# Mutating a minibinder against a YcfA-like protein

Target, a YcfA-like protein from Enterobacterales: MESGELIKRLQDAGWQIRGGKKTNDGSHITLCKPGIRKIITLPHPRKELSKGMLRQAQQIAGIKLI

Starting binder: GSSENLQKAKNLLEKEEDYMISIEQMKEFYPKARNKLDKLAKELKKVAKLIVNKVKSGKFSKKVAKEVMEMLESIMDSAQEAADEDYQ

All structures and effects on binding described here are computed predictions, not measurements.

## 1. p.Ile21Glu/p.Gln80Ile

Binder Ile21 rests on target Ile39, and binder Gln80 on target Met53. Is there any binding benefit from p.Ile21Glu/p.Gln80Ile?

None. It is a predicted liability, so the starting design remains the reference, the best design so far. Glu21 keeps the Ile39 contact and forms a salt bridge with target Arg18, while Ile80 adds target Pro43. These apparent gains do not explain the decline.

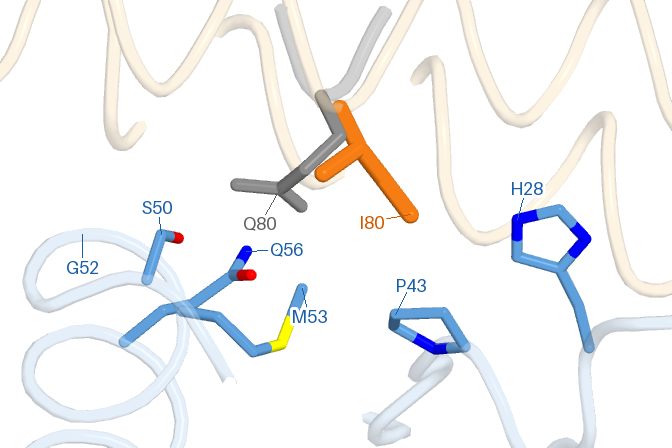
The p.Gln80Ile site near target Pro43 and Met53, with the old side chain gray, the new one orange and target residues blue. These views use one predicted model apiece and draw its polar contacts as dashes; the discussion ignores those that don't recur across predictions.

## 2. p.Phe29His

Binder Phe29, on helix 1, lies against target Gln56, Gln59 and Ile60. Is it correct to say that p.Phe29His outperforms the reference?

No; it is predicted to underperform by a wide margin and is dropped. The variant cannot be placed reliably on the target, so its contacts are unknown. Histidine may give up phenylalanine's hydrophobic packing without supplying a useful interaction in return.

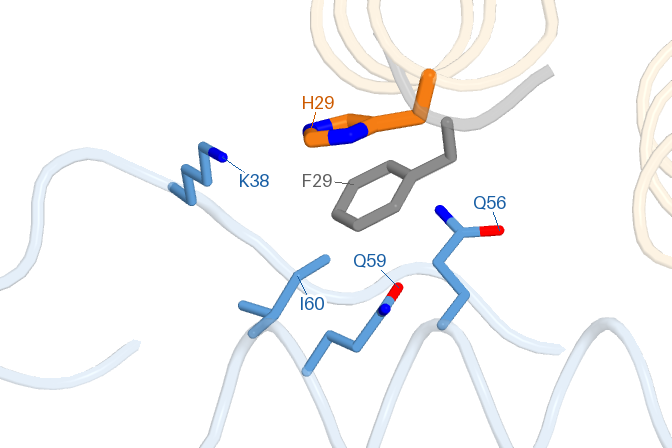
The p.Phe29His variant laid onto the reference pose, near target Gln56, Gln59 and Ile60.

## 3. p.Ser22Ala/p.Glu73Asp

Binder Ser22 hydrogen-bonds to target Thr41, while binder Glu73 touches target Gly26 and hydrogen-bonds to Ser27 and His28. Does p.Ser22Ala/p.Glu73Asp tighten or loosen the complex?

Neither; modelled binding is about the same, and the reference stays. Ala22 loses the hydrogen bond, while the shorter Asp73 keeps the glutamate's contacts except the bond to the His28 backbone. Neither lost bond seems essential.

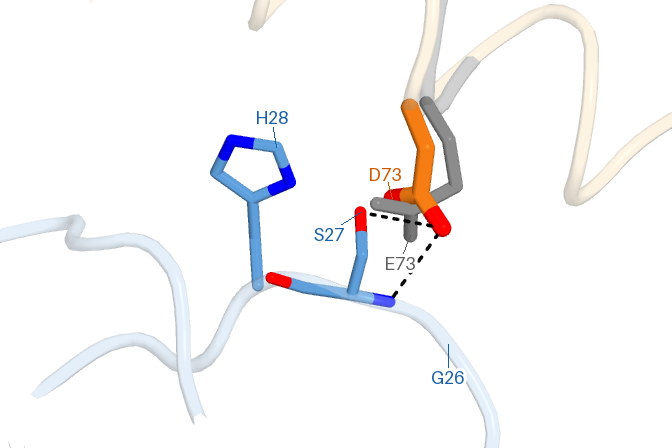
The p.Glu73Asp site beside target Gly26, Ser27 and His28.

## 4. p.Ile21Thr

Binder Ile21 leans on target Ile39. Does p.Ile21Thr favour or disfavour binding?

It does neither in the prediction and is not kept. Thr21 still meets Ile39, probably because threonine shares isoleucine's branched shape and retains a methyl group.

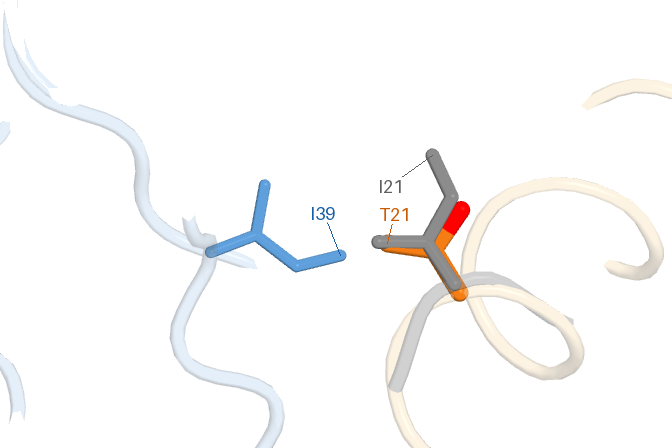
The p.Ile21Thr site beside target Ile39.

## 5. p.Lys15Tyr/p.Gln80Ile

Binder Lys15 only grazes target Thr23 and His28, and binder Gln80 contacts target Met53. Is it true, as my colleague thinks, that p.Lys15Tyr/p.Gln80Ile binds more poorly than the reference?

Yes, predicted binding is weaker, and the variant is set aside. Tyr15 makes only glancing contact, Ile80 adds target Pro43, and binder Ser22 loses its bond to target Thr41. Both variants carrying Ile80 decline, which casts suspicion on it, though neither isolates it.

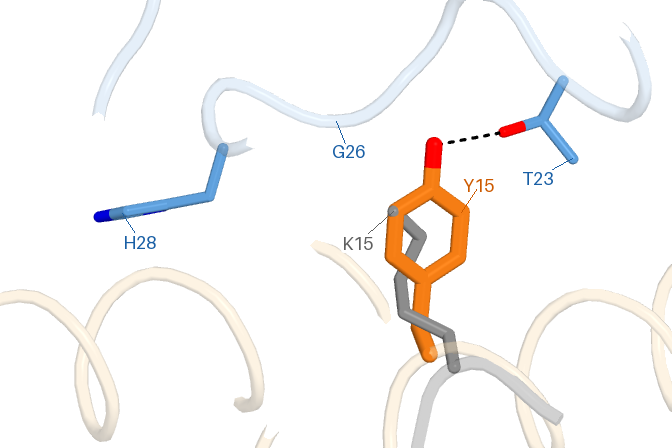
The p.Lys15Tyr site with target Thr23, Gly26 and His28.

## 6. p.Tyr19Phe/p.Gln25Arg

Binder Tyr19 sits against target His28 and Thr41. Binder Gln25 touches target Lys38 and hydrogen-bonds to the Ile39 backbone. Does p.Tyr19Phe/p.Gln25Arg bring any benefit?

None. It is a large predicted liability and is discarded. No dependable bound arrangement emerges. Arginine might be repelled by target Lys38, or the tyrosine hydroxyl might matter; the effects cannot be separated.

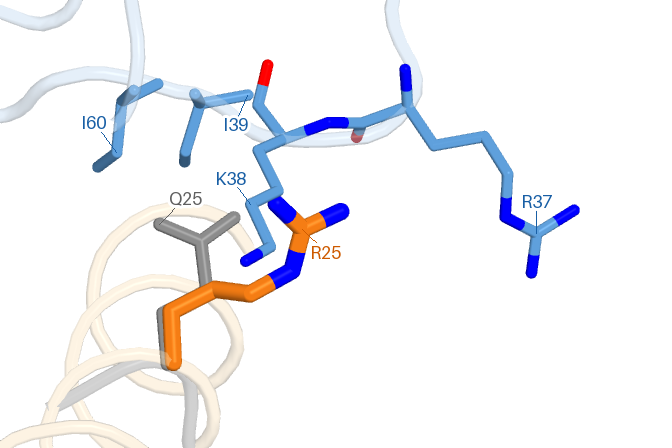
The p.Gln25Arg site, with the variant laid onto the reference pose near target Arg37, Lys38 and Ile39.

## 7. p.Asn35Asp/p.Asp84Ser

Binder Asn35, on helix 2, has no lasting target contact, whereas binder Asp84, on helix 3, hydrogen-bonds to target Ser50. Is it correct that p.Asn35Asp/p.Asp84Ser outperforms the reference?

No; it underperforms in the model and is dropped. Asp35 stays out of contact and Ser84 still bonds to Ser50, but binder Gln80 leaves target Met53. A neutral hydroxyl may be a weaker partner than a carboxylate, although an indirect effect of Asp35 is possible.

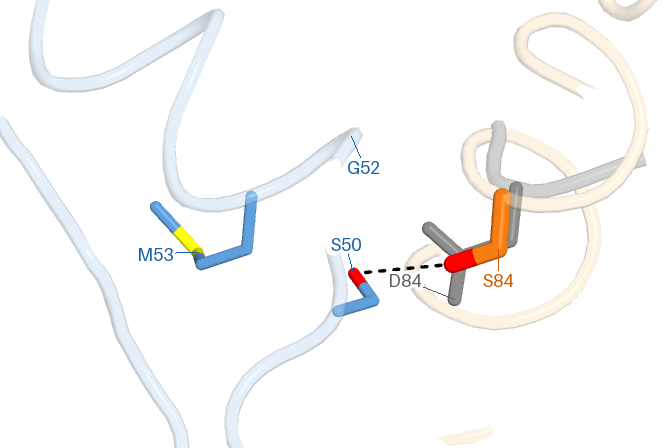
The p.Asp84Ser site with target Ser50, Gly52 and Met53.

## 8. p.Ser22Tyr/p.Phe29Glu

Binder Ser22 bonds to target Thr41, and binder Phe29 covers target Gln56, Gln59 and Ile60. Does p.Ser22Tyr/p.Phe29Glu tighten or loosen the complex?

It tightens the modelled complex and becomes the reference. Tyr22 spreads across target Ile40, Thr41 and Gln56, while Glu29 touches Gln56 and forms a salt bridge with target Arg55. The ring plausibly fills space between the target's strand and helix, and the acid complements a positive neighbour. Neither mutation can be credited alone.

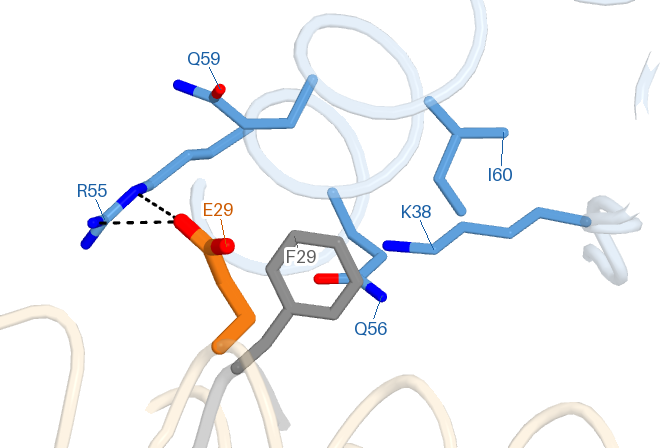
The p.Phe29Glu site with target Arg55, Gln56, Gln59 and Ile60.

## 9. p.Met69Leu

In the new reference, binder Met69 on helix 3 just brushes target Asp25. Does p.Met69Leu favour or disfavour binding?

It favours predicted binding and joins the reference. Leu69 only skims target Asp25 and Ser27, while binder Tyr19 regains a contact with target Thr41 and binder Glu29 loses its packing against target Arg55. These contacts explain little; the less flexible leucine may help the helices settle.

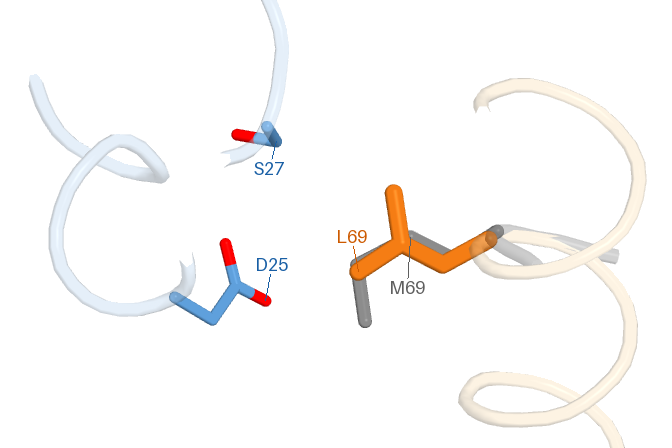
The p.Met69Leu site near target Asp25 and Ser27.

## 10. p.Glu29Met/p.Gln80Tyr

Binder Glu29 now grazes target Gln56 and Gln59, while binder Gln80 bonds to target Ser50 and touches Met53. My colleague expects p.Glu29Met/p.Gln80Tyr to bind more poorly than the reference. Is that so?

Yes, far more poorly in the prediction, so the reference stands. Met29 lies along target Arg55, Gln56 and Gln59. Tyr80 meets target His28, Pro43 and Met53 and hydrogen-bonds to the backbone of Thr41 and Leu42. However, binder Tyr30 and Tyr87 stop packing against target Gly52. Accommodating the hydroxyl may disturb the fit, or the negative charge near Arg55 may be missed.

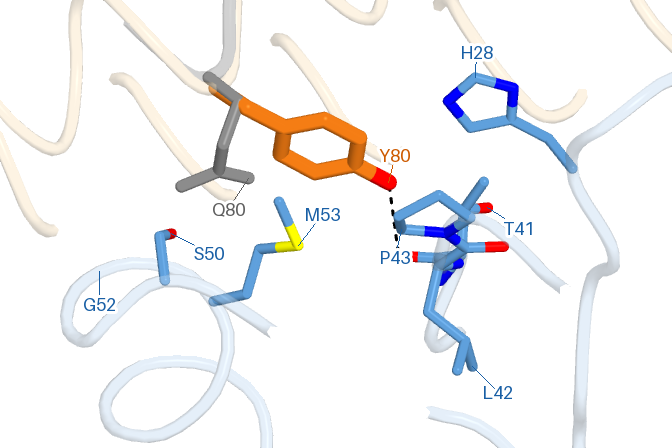
The p.Gln80Tyr site among target His28, Thr41, Leu42, Pro43 and Met53.

## 11. p.Gln80Phe/p.Tyr87Ser

Binder Gln80 engages target Ser50 and Met53, and binder Tyr87 lies over target Lys51, Gly52 and Arg55. Is there any benefit from p.Gln80Phe/p.Tyr87Ser?

None. The pair is a computed liability and is not kept. Phe80 trades the Ser50 bond for contact with target His28 and Pro43, but Ser87 scarcely reaches Gly52. Losing the tyrosine's broad surface may outweigh anything the phenylalanine offers.

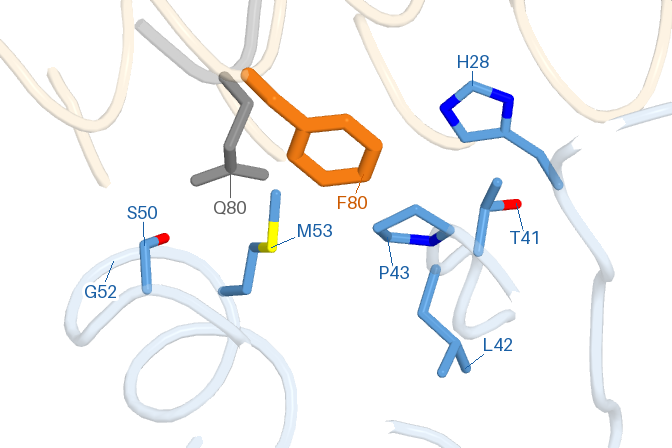
The p.Gln80Phe site among target His28, Pro43, Ser50 and Met53.

## 12. p.Lys15Glu/p.Glu73Lys

Binder Lys15 and Glu73 both hydrogen-bond to the backbone of target His28; Glu73 also bonds to its side chain and touches target Ser27. Is it correct that p.Lys15Glu/p.Glu73Lys outperforms the reference?

No; it is predicted to underperform severely and is discarded. Glu15 bonds to Ser27 and touches His28, but Lys73 finds no stable partner, and binder Met76 leaves His28. The likely cost is that lysine cannot accept hydrogen bonds as the acid at 73 does, though Glu15 may contribute.

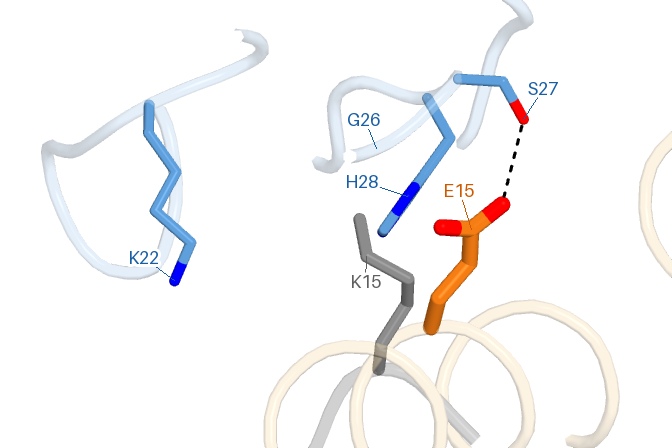
The p.Lys15Glu site near target Lys22, Ser27 and His28.

## 13. p.Glu73Asp/p.Gln80Phe

Binder Glu73 contacts target Ser27 and His28, and binder Gln80 contacts target Ser50 and Met53. Does p.Glu73Asp/p.Gln80Phe tighten or loosen the complex?

It tightens the computed complex, and both mutations enter the reference. Asp73 hydrogen-bonds to Ser27 and His28, while Phe80 nestles among target His28, Leu42, Pro43 and Met53. Binder Tyr22 also reaches target Ile60, and binder Tyr30 bonds to target Arg55. A plain aromatic ring probably suits the largely nonpolar patch, here with binder Tyr87 intact, but neither mutation is tested alone.

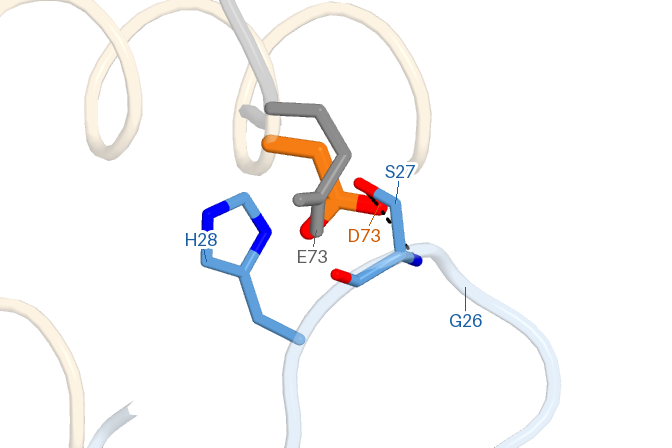
The p.Glu73Asp site against target Gly26, Ser27 and His28.

## 14. p.Tyr22Ser/p.Leu69Arg

Binder Tyr22 spans target Ile39, Ile40, Thr41, Gln56 and Ile60, and binder Leu69 rests on target Asp25 and Gly26. Does p.Tyr22Ser/p.Leu69Arg favour or disfavour binding?

It strongly disfavours predicted binding, leaving the reference unchanged. Ser22 offers only a hydrogen bond to Thr41, while Arg69 adds a salt bridge with Asp25. That charge pair apparently cannot make up for the ring's lost packing, and arginine may carry its own cost.

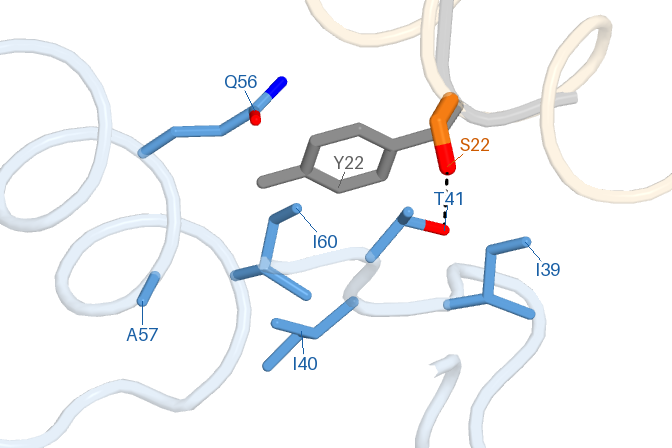
The p.Tyr22Ser site facing target Ile39, Ile40, Thr41, Gln56 and Ile60.

## 15. p.Leu69Ser/p.Tyr87Met

Binder Leu69 touches target Asp25 and Gly26, and binder Tyr87 covers target Lys51, Gly52 and Arg55. Does p.Leu69Ser/p.Tyr87Met bind more poorly than the reference, as my colleague suspects?

Yes, the prediction agrees, and the variant is dropped. Ser69 hardly reaches target Ser27, Met87 keeps only Arg55, and the binder shifts on the target. Reduced packing at both ends of helix 3's contact surface may permit that movement.

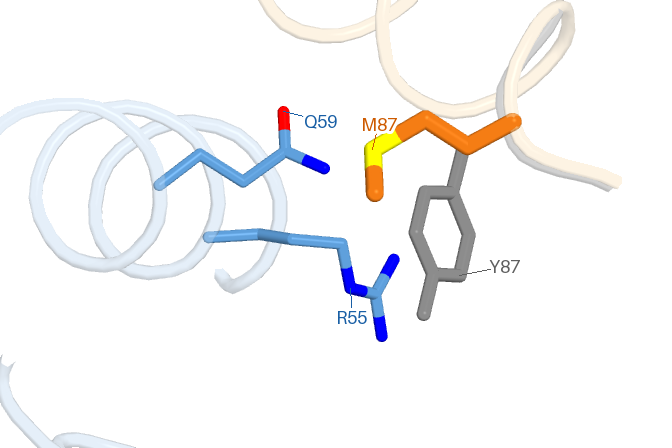
The p.Tyr87Met site near target Arg55 and Gln59, with the old binder laid onto the new pose.

## 16. p.Tyr22Met

Binder Tyr22 bridges the target strand at Ile39 to Thr41 and the target helix at Gln56 and Ile60. Is there any benefit from p.Tyr22Met?

None is predicted; it is a liability, and tyrosine stays. Met22 keeps most contacts but misses Ile39, and binder Tyr30, Phe80 and Tyr87 also lose interactions. This lone mutation suggests that a broad, rigid ring seats the binder better than a flexible hydrophobic chain.

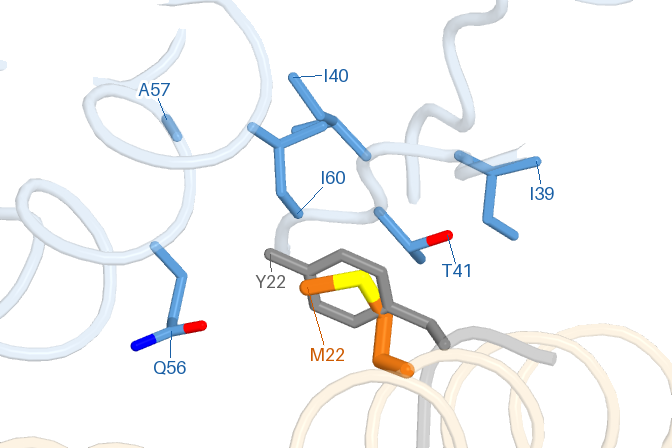
The p.Tyr22Met site with target Ile39, Ile40, Thr41, Gln56 and Ile60.

## 17. p.Gln25Trp/p.Met26His

Binder Gln25 touches target Lys38 and bonds to the Ile39 backbone, while binder Met26 meets target Gln56. Is it correct that p.Gln25Trp/p.Met26His outperforms the reference?

No; modelled binding is far poorer, and the variant is discarded. Its position on the target is too uncertain to assign contacts. Tryptophan may crowd the strand and forfeit glutamine's backbone bond, but His26 could also be responsible.

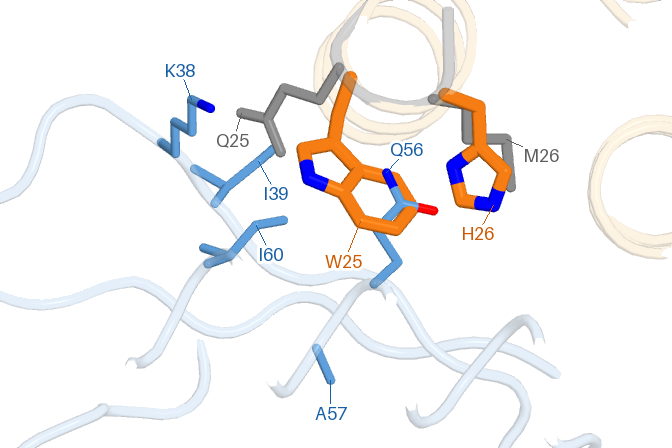
The p.Gln25Trp/p.Met26His variant laid onto the reference pose, near target Lys38, Ile39 and Gln56.

## 18. p.Asp18Thr/p.Tyr19Ser

Binder Asp18 forms a salt bridge with target Arg18 and touches Thr30 and Ile39. Binder Tyr19 rests on target His28 and Thr41. Does p.Asp18Thr/p.Tyr19Ser tighten or loosen the complex?

It loosens the modelled complex, so the reference holds. Thr18 preserves the packing without the salt bridge, and Ser19 has no persistent contact. Either the missing charge or the missing ring could account for the decline.

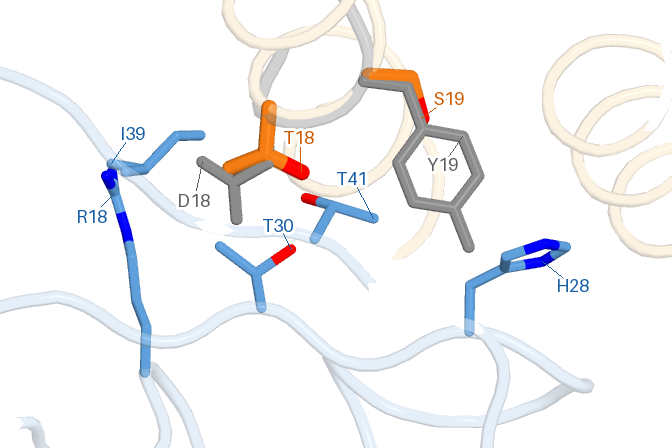
The p.Asp18Thr/p.Tyr19Ser sites with target Arg18, His28, Thr30, Ile39 and Thr41.

## Which design comes out best?

The best is variant 13, whose predicted binding is far better than the starting design's and whose interface is modelled with confidence. Relative to the start, it carries p.Ser22Tyr/p.Phe29Glu/p.Met69Leu/p.Glu73Asp/p.Gln80Phe.

Final binder: GSSENLQKAKNLLEKEEDYMIYIEQMKEEYPKARNKLDKLAKELKKVAKLIVNKVKSGKFSKKVAKEVLEMLDSIMDSAFEAADEDYQ

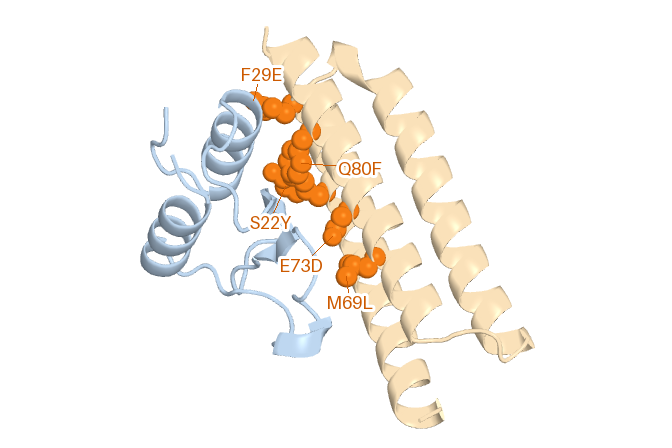
The whole final complex, with the target pale blue, the binder pale orange and side chains that differ from the start as orange spheres.

## What does this target want from a binder?

The predictions favour aromatic packing from helices 1 and 3, flanked by polar partners. On binder helix 1, Tyr22 has the clearest support, spanning the target's strand and helix. Beside it, the favoured design keeps Tyr19 against target His28 and Gln25 bonded to the target backbone. Acids at binder positions 18, 28 and 29 pair with target Arg18, Lys38 and Arg55 respectively, while position 21 accepts isoleucine or threonine.

On binder helix 3, the predictions favour leucine at 69, an acid at 73 for target Ser27 and His28, and phenylalanine at 80 for the patch around target Pro43 and Met53. Binder Asp84 and Tyr87 complete the surface, meeting target Ser50 and the helix that follows it.

The predictions argue directly against methionine at binder position 22 and histidine at 29. Less certainly, because the mutations come in pairs, they discourage arginine or tryptophan at 25, lysine at 73, isoleucine or tyrosine at 80, and removing the rings at 19 or 87. Extra contacts alone are a poor guide, since several variants gain a salt bridge or hydrogen bond and still lose predicted affinity.